Designing a minibinder against a type I restriction enzyme R domain protein

The target is the type I restriction enzyme R protein N-terminal domain-containing protein from Bacteroidetes bacterium 4572_128.

Target sequence: MEKVFSKKYSFKIKKENGKKYIFDFIRKKFVLLTPEEFARQNVIKFLVYEKNYSPNLIKIETSFKINNLRKRADILVFNNKGEAVLLVECKAPYLKLTKKVIEQIAIYNLKLNVKELLISNGIVHYFCKMKNEK

Starting binder sequence: MLRASKVLSKGGYRLSYRIKLKKLKDGIFEVQQEIEEEEDEEEEEEEEELEEIEEELQEEIGEFAMEALSLMDELEEEQ

The predicted pose of the binder on its target:
């Protein structure tokens, strides 16, 4: 398990009708700002700027099907062959990401056959390499 | 422009968080955040104890970050 802290990023926020919205440059629109959404936008910038994933291969709040179960992912990253290579789970910034919690999330997602999992609260990013044998 | 920062340290582990809020125009803001970690390897904390310290400080930083975003209301009041 690898730990990386978030880097210096800028975000554009719009306040309208007493609600706050944050700009999402993948979906190209303002979306409602929640604690979890702030974390998600941090992760998106990290994926694009630090890990060099193509924005066109990043899908946000998307559904996919595995073993006849429909599953929803916070962020899913694909390779050019259309295969999912990274699954992301976003939590609110104030939620404690203990080692035990991260392991439980990793175990829960073992069946998805995605090689890598990123768990983040937007402050710190935890990378887990997934192995099908467990 | 408003700036807020918090520096937390415990057991040889230090986290600093900075956030800057800038009003671009009516109802539009730019928010910039930066996080820095520093760990003193000469302090002999057990691995589990250090992990608990890190988790506690990270939680506090996350709470501060969310509170700092509310500073946008102050920027609008200064039109």
């Amino acid at each position: 398990m690898e730990k990386v802290f978030s880097k210096k990023y800028s975000f554009k926020i719009k306040k309208e009708n007493g609600k706050k919205y944050i700009f999402d440059f993948i979906r190209k629109k303002f979306v409602l700002l929640t604690p979890e959404e702030f974390a998600r936008q941090n992760v998106i910038k990290f994926l694009v700027y630090e890990k060099n994933y193509s924005p066109n291969l990043i899908k946000i709040e998307t559904s996919f099907k595995i073993n006849n179960l429909r599953k929803r992912a916070d962020i899913l990253v694909f390779n050019n062959k259309g295969e999912a290579v990274l699954l992301v789970e976003c939590k609110a910034p104030y939620l404690k990401l203990t080692k035990k919690v991260i392991e439980q999330i990793a175990i829960y997602n073992l069946k998805l056959n995605v090689k890598e999992l990123l768990i983040s609260n937007g402050i710190v990013h935890y990378f887990c390499k997934m192995k099908n044998e467990k | 422009m408003l700036r807020a920062s918090k520096v937390l340290s415990k057991g040889g582990y230090r986290l600093s968080y900075r956030i800057k809020l800038k009003k671009l125009k009516d109802g539009i803001f730019e928010v910039q955040q930066e996080i820095e970690e520093e760990e003193d390897e000469e302090e002999e904390e057990e691995e589990e104890e250090l992990e608990e310290i890190e988790e506690e400080l990270q939680e506090e930083i996350g709470e501060f970050a969310m509170e700092a975003l509310s500073l946008m209301d102050e920027l609008e009041e200064e039109q």

Every structure and outcome here is a computed prediction, and none has been measured.

Our first candidate, I61V/L69Y, is predicted to be very damaging relative to the starting design. On the binder's helix, Val61 still rests against target Ile123. Tyr69 keeps leucine's contact with target Phe38 and adds contacts with target Ile13 and Lys20. Binder Met66, however, loses target Phe38 and Tyr94, so the pair may unsettle the helix.

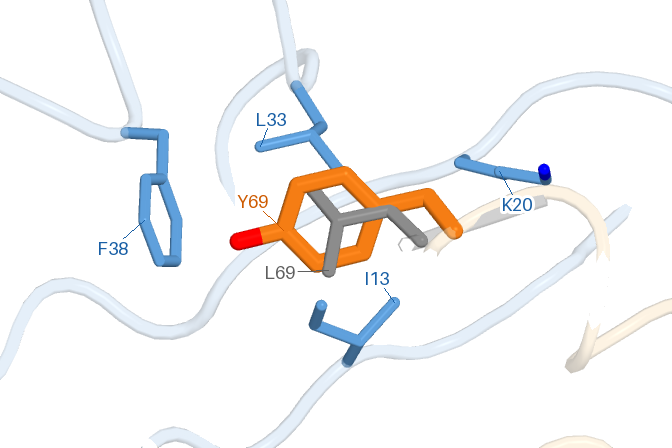
L69Y near target Ile13, Lys20 and Phe38, with the old side chain gray, the new one orange and target residues blue. Throughout, dashed lines are the polar contacts of just the one model drawn; some don't hold up in repeat predictions, and the text doesn't count them.

Back on the starting design, F29E/E55R/E59F gives much lower predicted affinity. Originally, binder Phe29 pairs its strand backbone with target Ile13, while the helix's Glu55 and Glu59 meet target Lys96. The candidate cannot be placed reliably, so its contacts are unknown, but removing negative charge beside a lysine is a plausible cost.

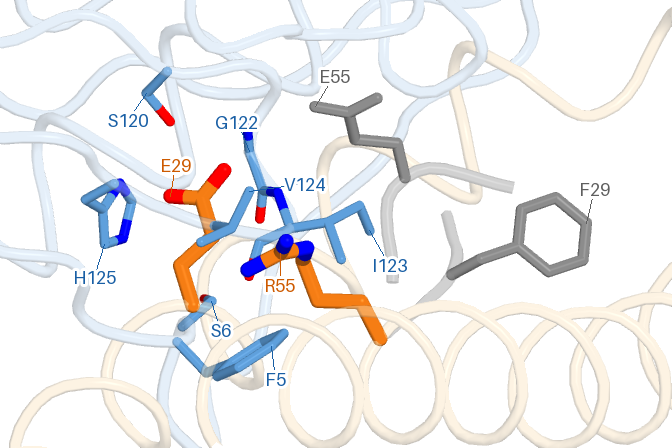
E55R and F29E laid onto the earlier design's pose, with target Phe5, Ile123 and Val124.

Next, I35T/E59I/D73E is predicted to be strongly damaging. Binder Ile35 had packed from its strand against target Phe5 and Ile123, while binder Glu59 and Asp73 formed salt bridges with target Lys96 and Lys15, respectively. No dependable arrangement emerges, so we can only suspect that hydrophobic packing and charge pairing suffer.

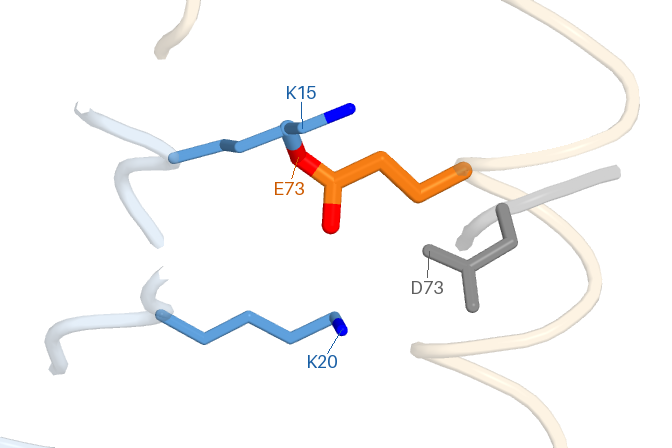
D73E beside target Lys15 and Lys20.

With E59N/M72Q, predicted affinity is far lower. These helix changes remove the charge paired with target Lys96 and put a polar amide where methionine lay against target Ile13 and Lys20. Either could matter, and the modelled complex is too uncertain to show new contacts.

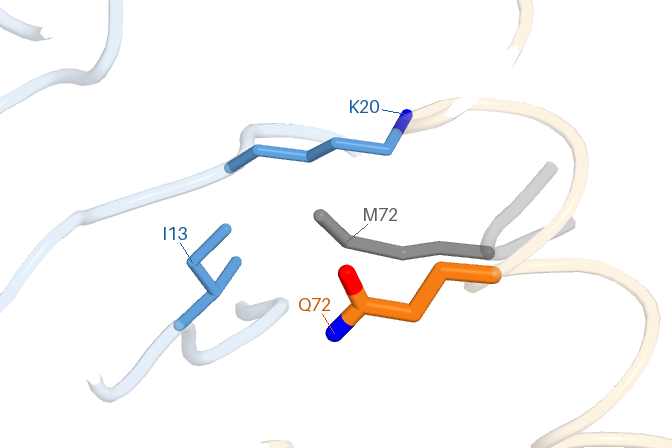
M72Q beside target Ile13 and Lys20.

The candidate E34R/E37P/E76N is predicted to be damaging. On the binder's strand, Arg34 brings positive charge close to target Lys8, and Pro37 keeps target Phe5 but loses the salt bridge to target Lys3. On the helix, Asn76 only grazes target Lys15, formerly a salt-bridge partner. Each change removes an acid facing a lysine, which may explain the result.

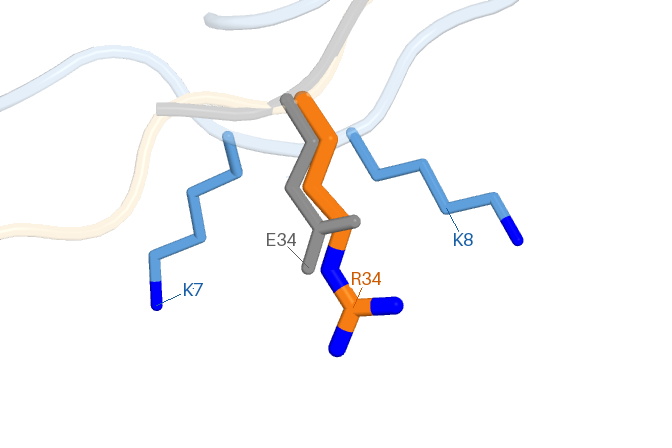
E34R with target Lys7 and Lys8.

Now take Q33H/E63Q, which is predicted to be tolerated, with affinity about unchanged. Binder His33 does what glutamine did, pairing with the target's Tyr9 backbone, touching its Phe38 and hydrogen bonding to its Asn42. Binder position 63 still just brushes target Tyr94. The starting design remains the best design so far.

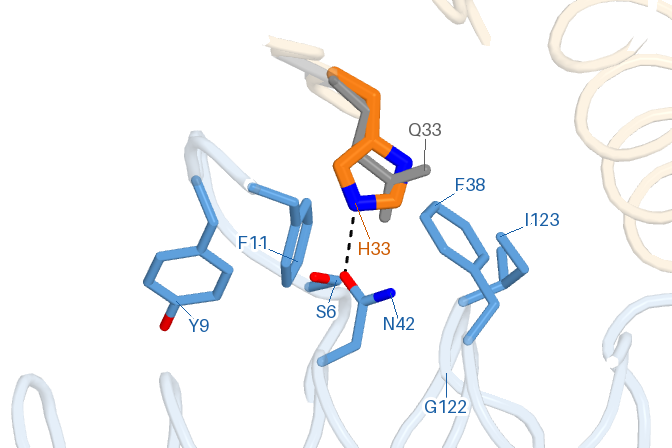
Q33H among target Tyr9, Phe38 and Asn42.

For E37H/E56D, predicted affinity is higher. Binder His37 gives up the salt bridge to target Lys3 but stays on target Phe5. On the helix, Asp56 forms a salt bridge with target Lys96, where glutamate had no lasting partner. Binder Ile35 gains contact with target Ser6 and a backbone hydrogen bond to target Lys7, although binder Gln32 and Gln33 shed contacts. The new bonds may outweigh those losses, and both changes carry forward.

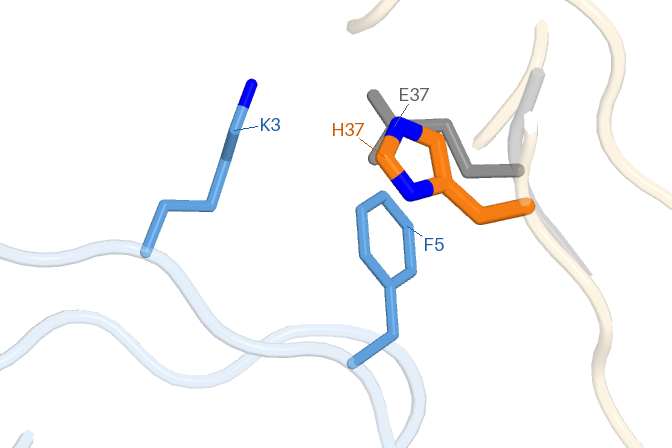
E37H with target Lys3 and Phe5.

On that new background, L15M/F29K/I61N is predicted to be severely damaging. Binder Leu15 had reached from a strand to target Phe5, binder Phe29 paired with target Ile13, and binder Ile61 lay against target Ile123. The candidate has no reliable placement. Polar asparagine may suit that last, hydrophobic contact poorly, but we cannot separate the changes.

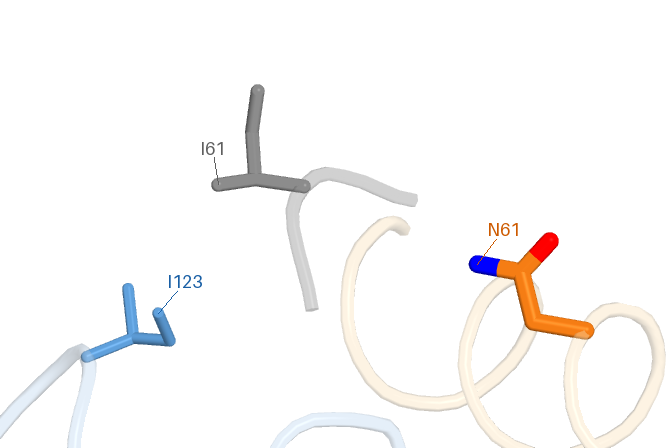
I61N laid onto the earlier design's pose, beside target Ile123.

Predicted affinity for E34N/E55W/Q58D is much lower. In the best design so far, binder Glu34 meets target Lys8, binder Glu55 meets target Lys96 and Thr98, and binder Gln58 lies against target Phe5 and Val124. The new contacts are uncertain, though a charged aspartate beside those hydrophobic residues could be costly.

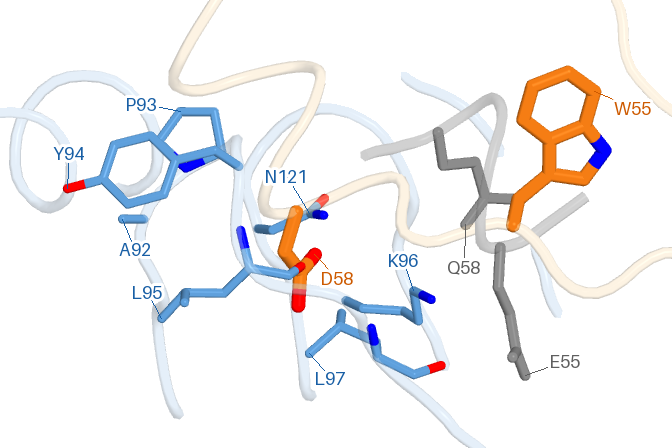
Q58D and E55W laid onto the earlier design's pose, with target Tyr94, Lys96 and Leu97.

The pair V31L/E55Q is predicted to be damaging. Binder Leu31 keeps valine's backbone pairing and extends its packing beyond target Ile13 to target Phe11 and Phe38. Meanwhile, binder Gln55 loses target Lys96, binder Ile35 loses its bond to target Lys7, and binder Glu63 leaves target Tyr94. Extra local packing may come at the expense of fit elsewhere.

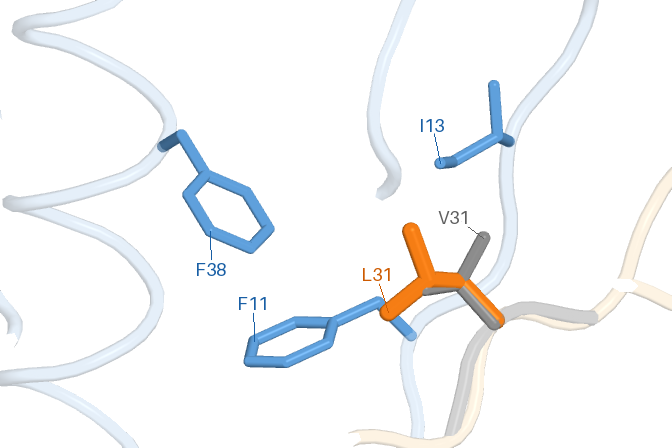
V31L among target Phe11, Ile13 and Phe38.

With V31T/D56Y/D73Y, we get far lower predicted affinity. Binder Thr31 preserves strand pairing but brings a hydroxyl to the hydrophobic target residues Phe11 and Ile13. The tyrosines remove the helix's aspartate salt bridges to target Lys96, Lys15 and Lys20, although binder Tyr73 still touches Lys20. Lost charge pairing is a likely contributor, and binder Ile61 also leaves target Ile123.

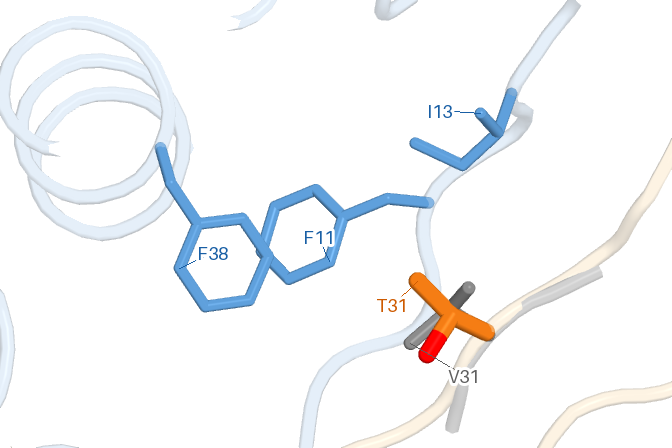
V31T among target Phe11, Ile13 and Phe38.

Then comes K20V/Q33T, which is predicted to be advantageous. Binder strand position 20 has no stable target contact before or after. Binder Thr33 keeps the backbone bond to target Tyr9 but drops glutamine's contacts with target Phe11 and Asn42. Nearby, binder Glu30 gains a hydrogen bond to target Ser10, and binder Ile35 gains packing against target Phe5. Valine and threonine both favor strands, so they may steady the binder's sheet. We keep both.

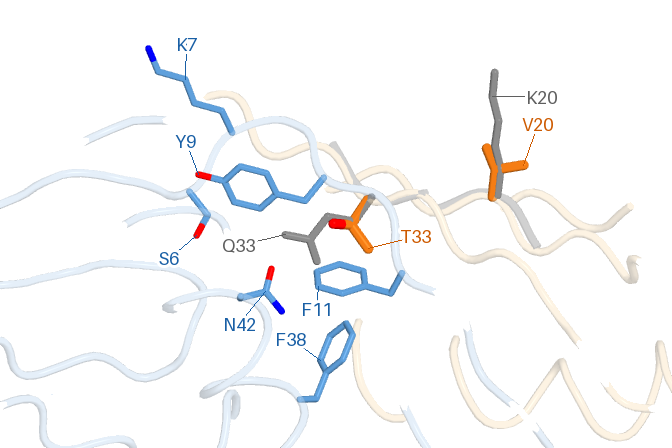
Q33T and K20V, with target Tyr9, Phe11 and Asn42.

Adding H37Y/E59Q/M72I gives higher predicted affinity. Binder Tyr37 stays on target Phe5, and binder Ile72 keeps methionine's contacts with target Ile13 and Lys20. Binder Gln59 still lies against target Lys96, but trades the salt bridge for a hydrogen bond to the backbone of target Tyr94. That bond or better hydrophobic fit could be responsible, and all three changes join the best design so far.

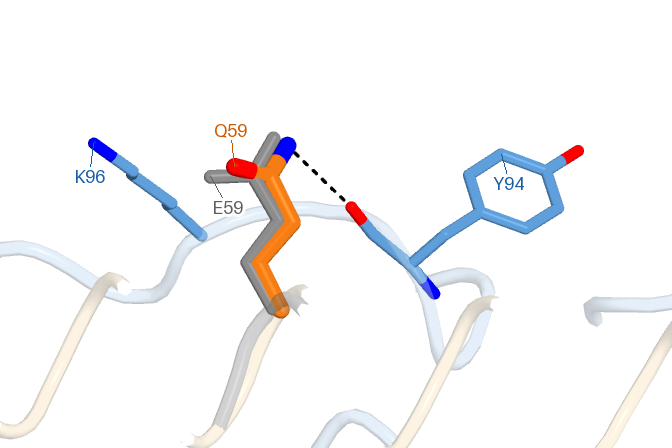
E59Q beside target Tyr94 and Lys96.

Predicted affinity is about the same with I19V/Q32S. Binder strand position 19 makes no persistent target contact in either form. Binder Ser32 hydrogen bonds to target Ser10, which glutamine only skimmed, but binder Glu30 loses its bond to that same serine. This looks like an even exchange, and we keep neither change.

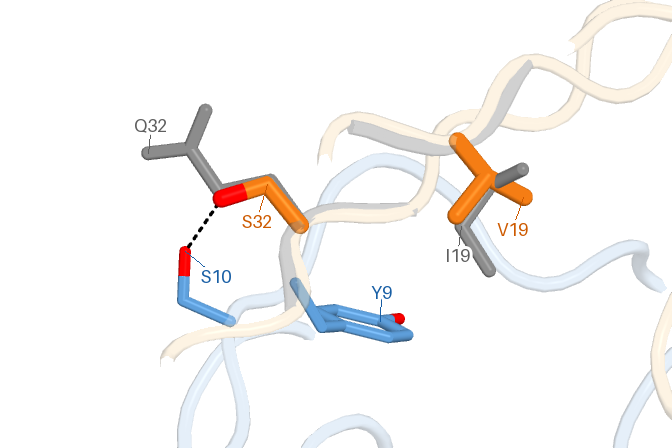
Q32S and I19V, with target Tyr9 and Ser10.

The combination L15Y/G62N/D73A is predicted to be very damaging. Binder Tyr15 retains target Phe5. On the helix, Asn62 reaches target Pro93 and Ile123, which glycine hardly touched, while Ala73 forfeits the salt bridges to target Lys15 and Lys20. Binder Gln58 loses target Phe5, and binder Gln59 loses target Tyr94 and Lys96, suggesting that added bulk at position 62 may displace its neighbors.

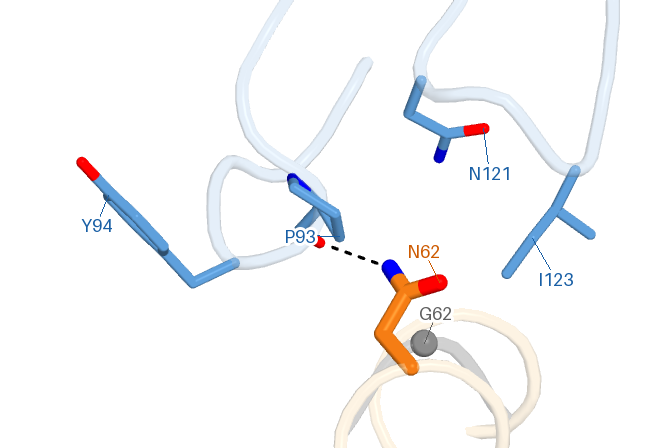
G62N among target Pro93, Tyr94, Asn121 and Ile123.

Turning to I28T/E63Y, we find it is predicted to be tolerated, with no clear gain or loss. On the binder's strand, Thr28 keeps target Lys12 but loses target Lys14, and neighboring Gly27 loses its backbone bond to target Lys15. Binder Tyr63 rests on target Tyr94 as glutamate did. These positions seem to allow some variety, but the changes are not carried forward.

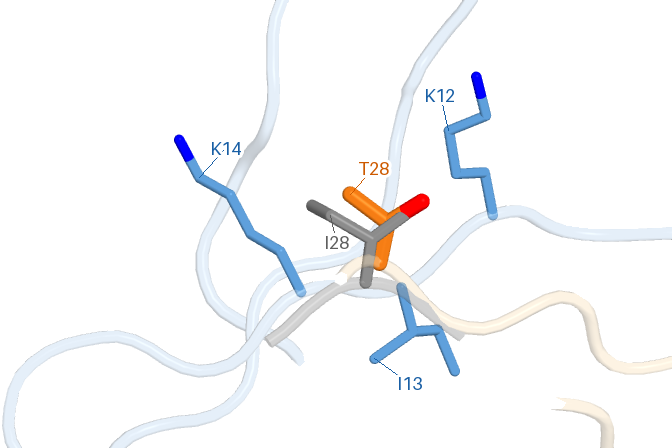
I28T with target Lys12, Ile13 and Lys14.

For Q32R/Y37R/I72S, predicted affinity is much lower. Binder position 32 remains at the margin of contact. Binder Arg37 still meets target Phe5 but puts positive charge near target Lys3. Binder Ser72 hydrogen bonds to target Lys20 in place of isoleucine's packing against target Ile13 and Lys20. Repulsion and lost hydrophobic cover could both contribute.

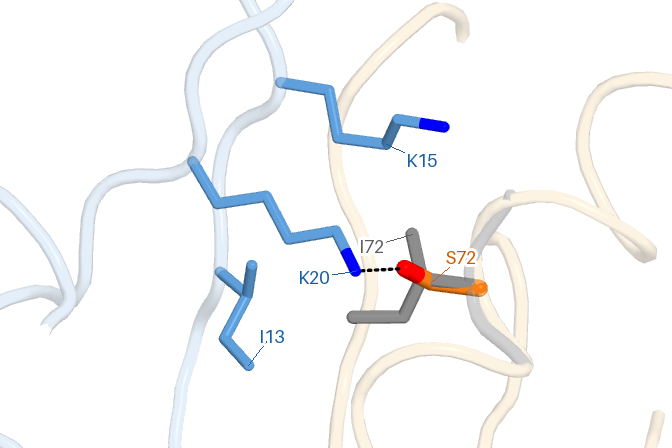
I72S with target Ile13, Lys15 and Lys20.

The candidate G27Q/D56Q/Q58W is predicted to be strongly damaging. In the binder's loop, Gln27 keeps the backbone bond to target Lys15. On the helix, Gln56 loses the salt bridge to target Lys96, and Trp58 keeps target Val124 but leaves target Phe5 for target Lys96 and Leu97. Binder Leu15 and Met66 also lose target Phe5 and Phe38, respectively, perhaps because the large ring shifts the fit.

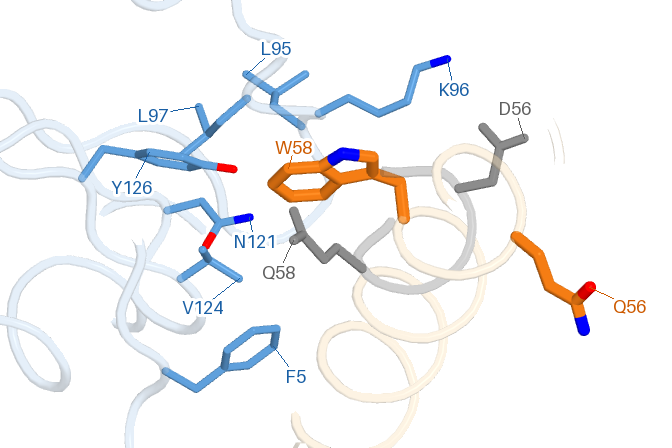
Q58W and D56Q, with target Phe5, Lys96, Leu97 and Val124.

The best design overall therefore carries K20V/Q33T/E37Y/E56D/E59Q/M72I. Its predicted affinity is far higher than the starting design's, and its interface is modelled with confidence.

Final binder sequence: MLRASKVLSKGGYRLSYRIVLKKLKDGIFEVQTEIEYEEDEEEEEEEEELEEIEEDLQQEIGEFAMEALSLIDELEEEQ

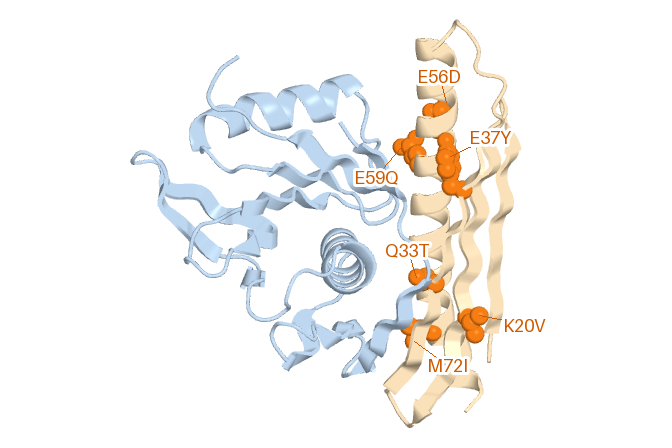
The whole final complex, with the target pale blue, the binder pale orange and side chains that differ from the start as orange spheres.

So what does this target want? The predictions favor a binder strand and adjoining loop whose backbone at positions 27, 29, 31, 33 and 35 pairs with the target from Lys15 back to Lys7. Along it, they favor the branched side chains Val31, Thr33 and Ile35, then an aromatic ring at 37 against target Phe5. On the binder's helix, they favor hydrophobic residues at 61, 66, 69 and 72 to cover target Ile123, Phe38 and Ile13, glutamines at 58 and 59, and acids at 56, 73 and 76 facing target Lys96, Lys20 and Lys15.

The predictions disfavor candidates that put positive charge beside target lysines, polar residues at binder positions 31, 35, 61 or 72, or extra bulk at 31, 58, 62 or 69. Because the changes always come in groups, these preferences are inferences. The recurring warning is that a new local contact can accompany lower predicted affinity when established contacts disappear elsewhere.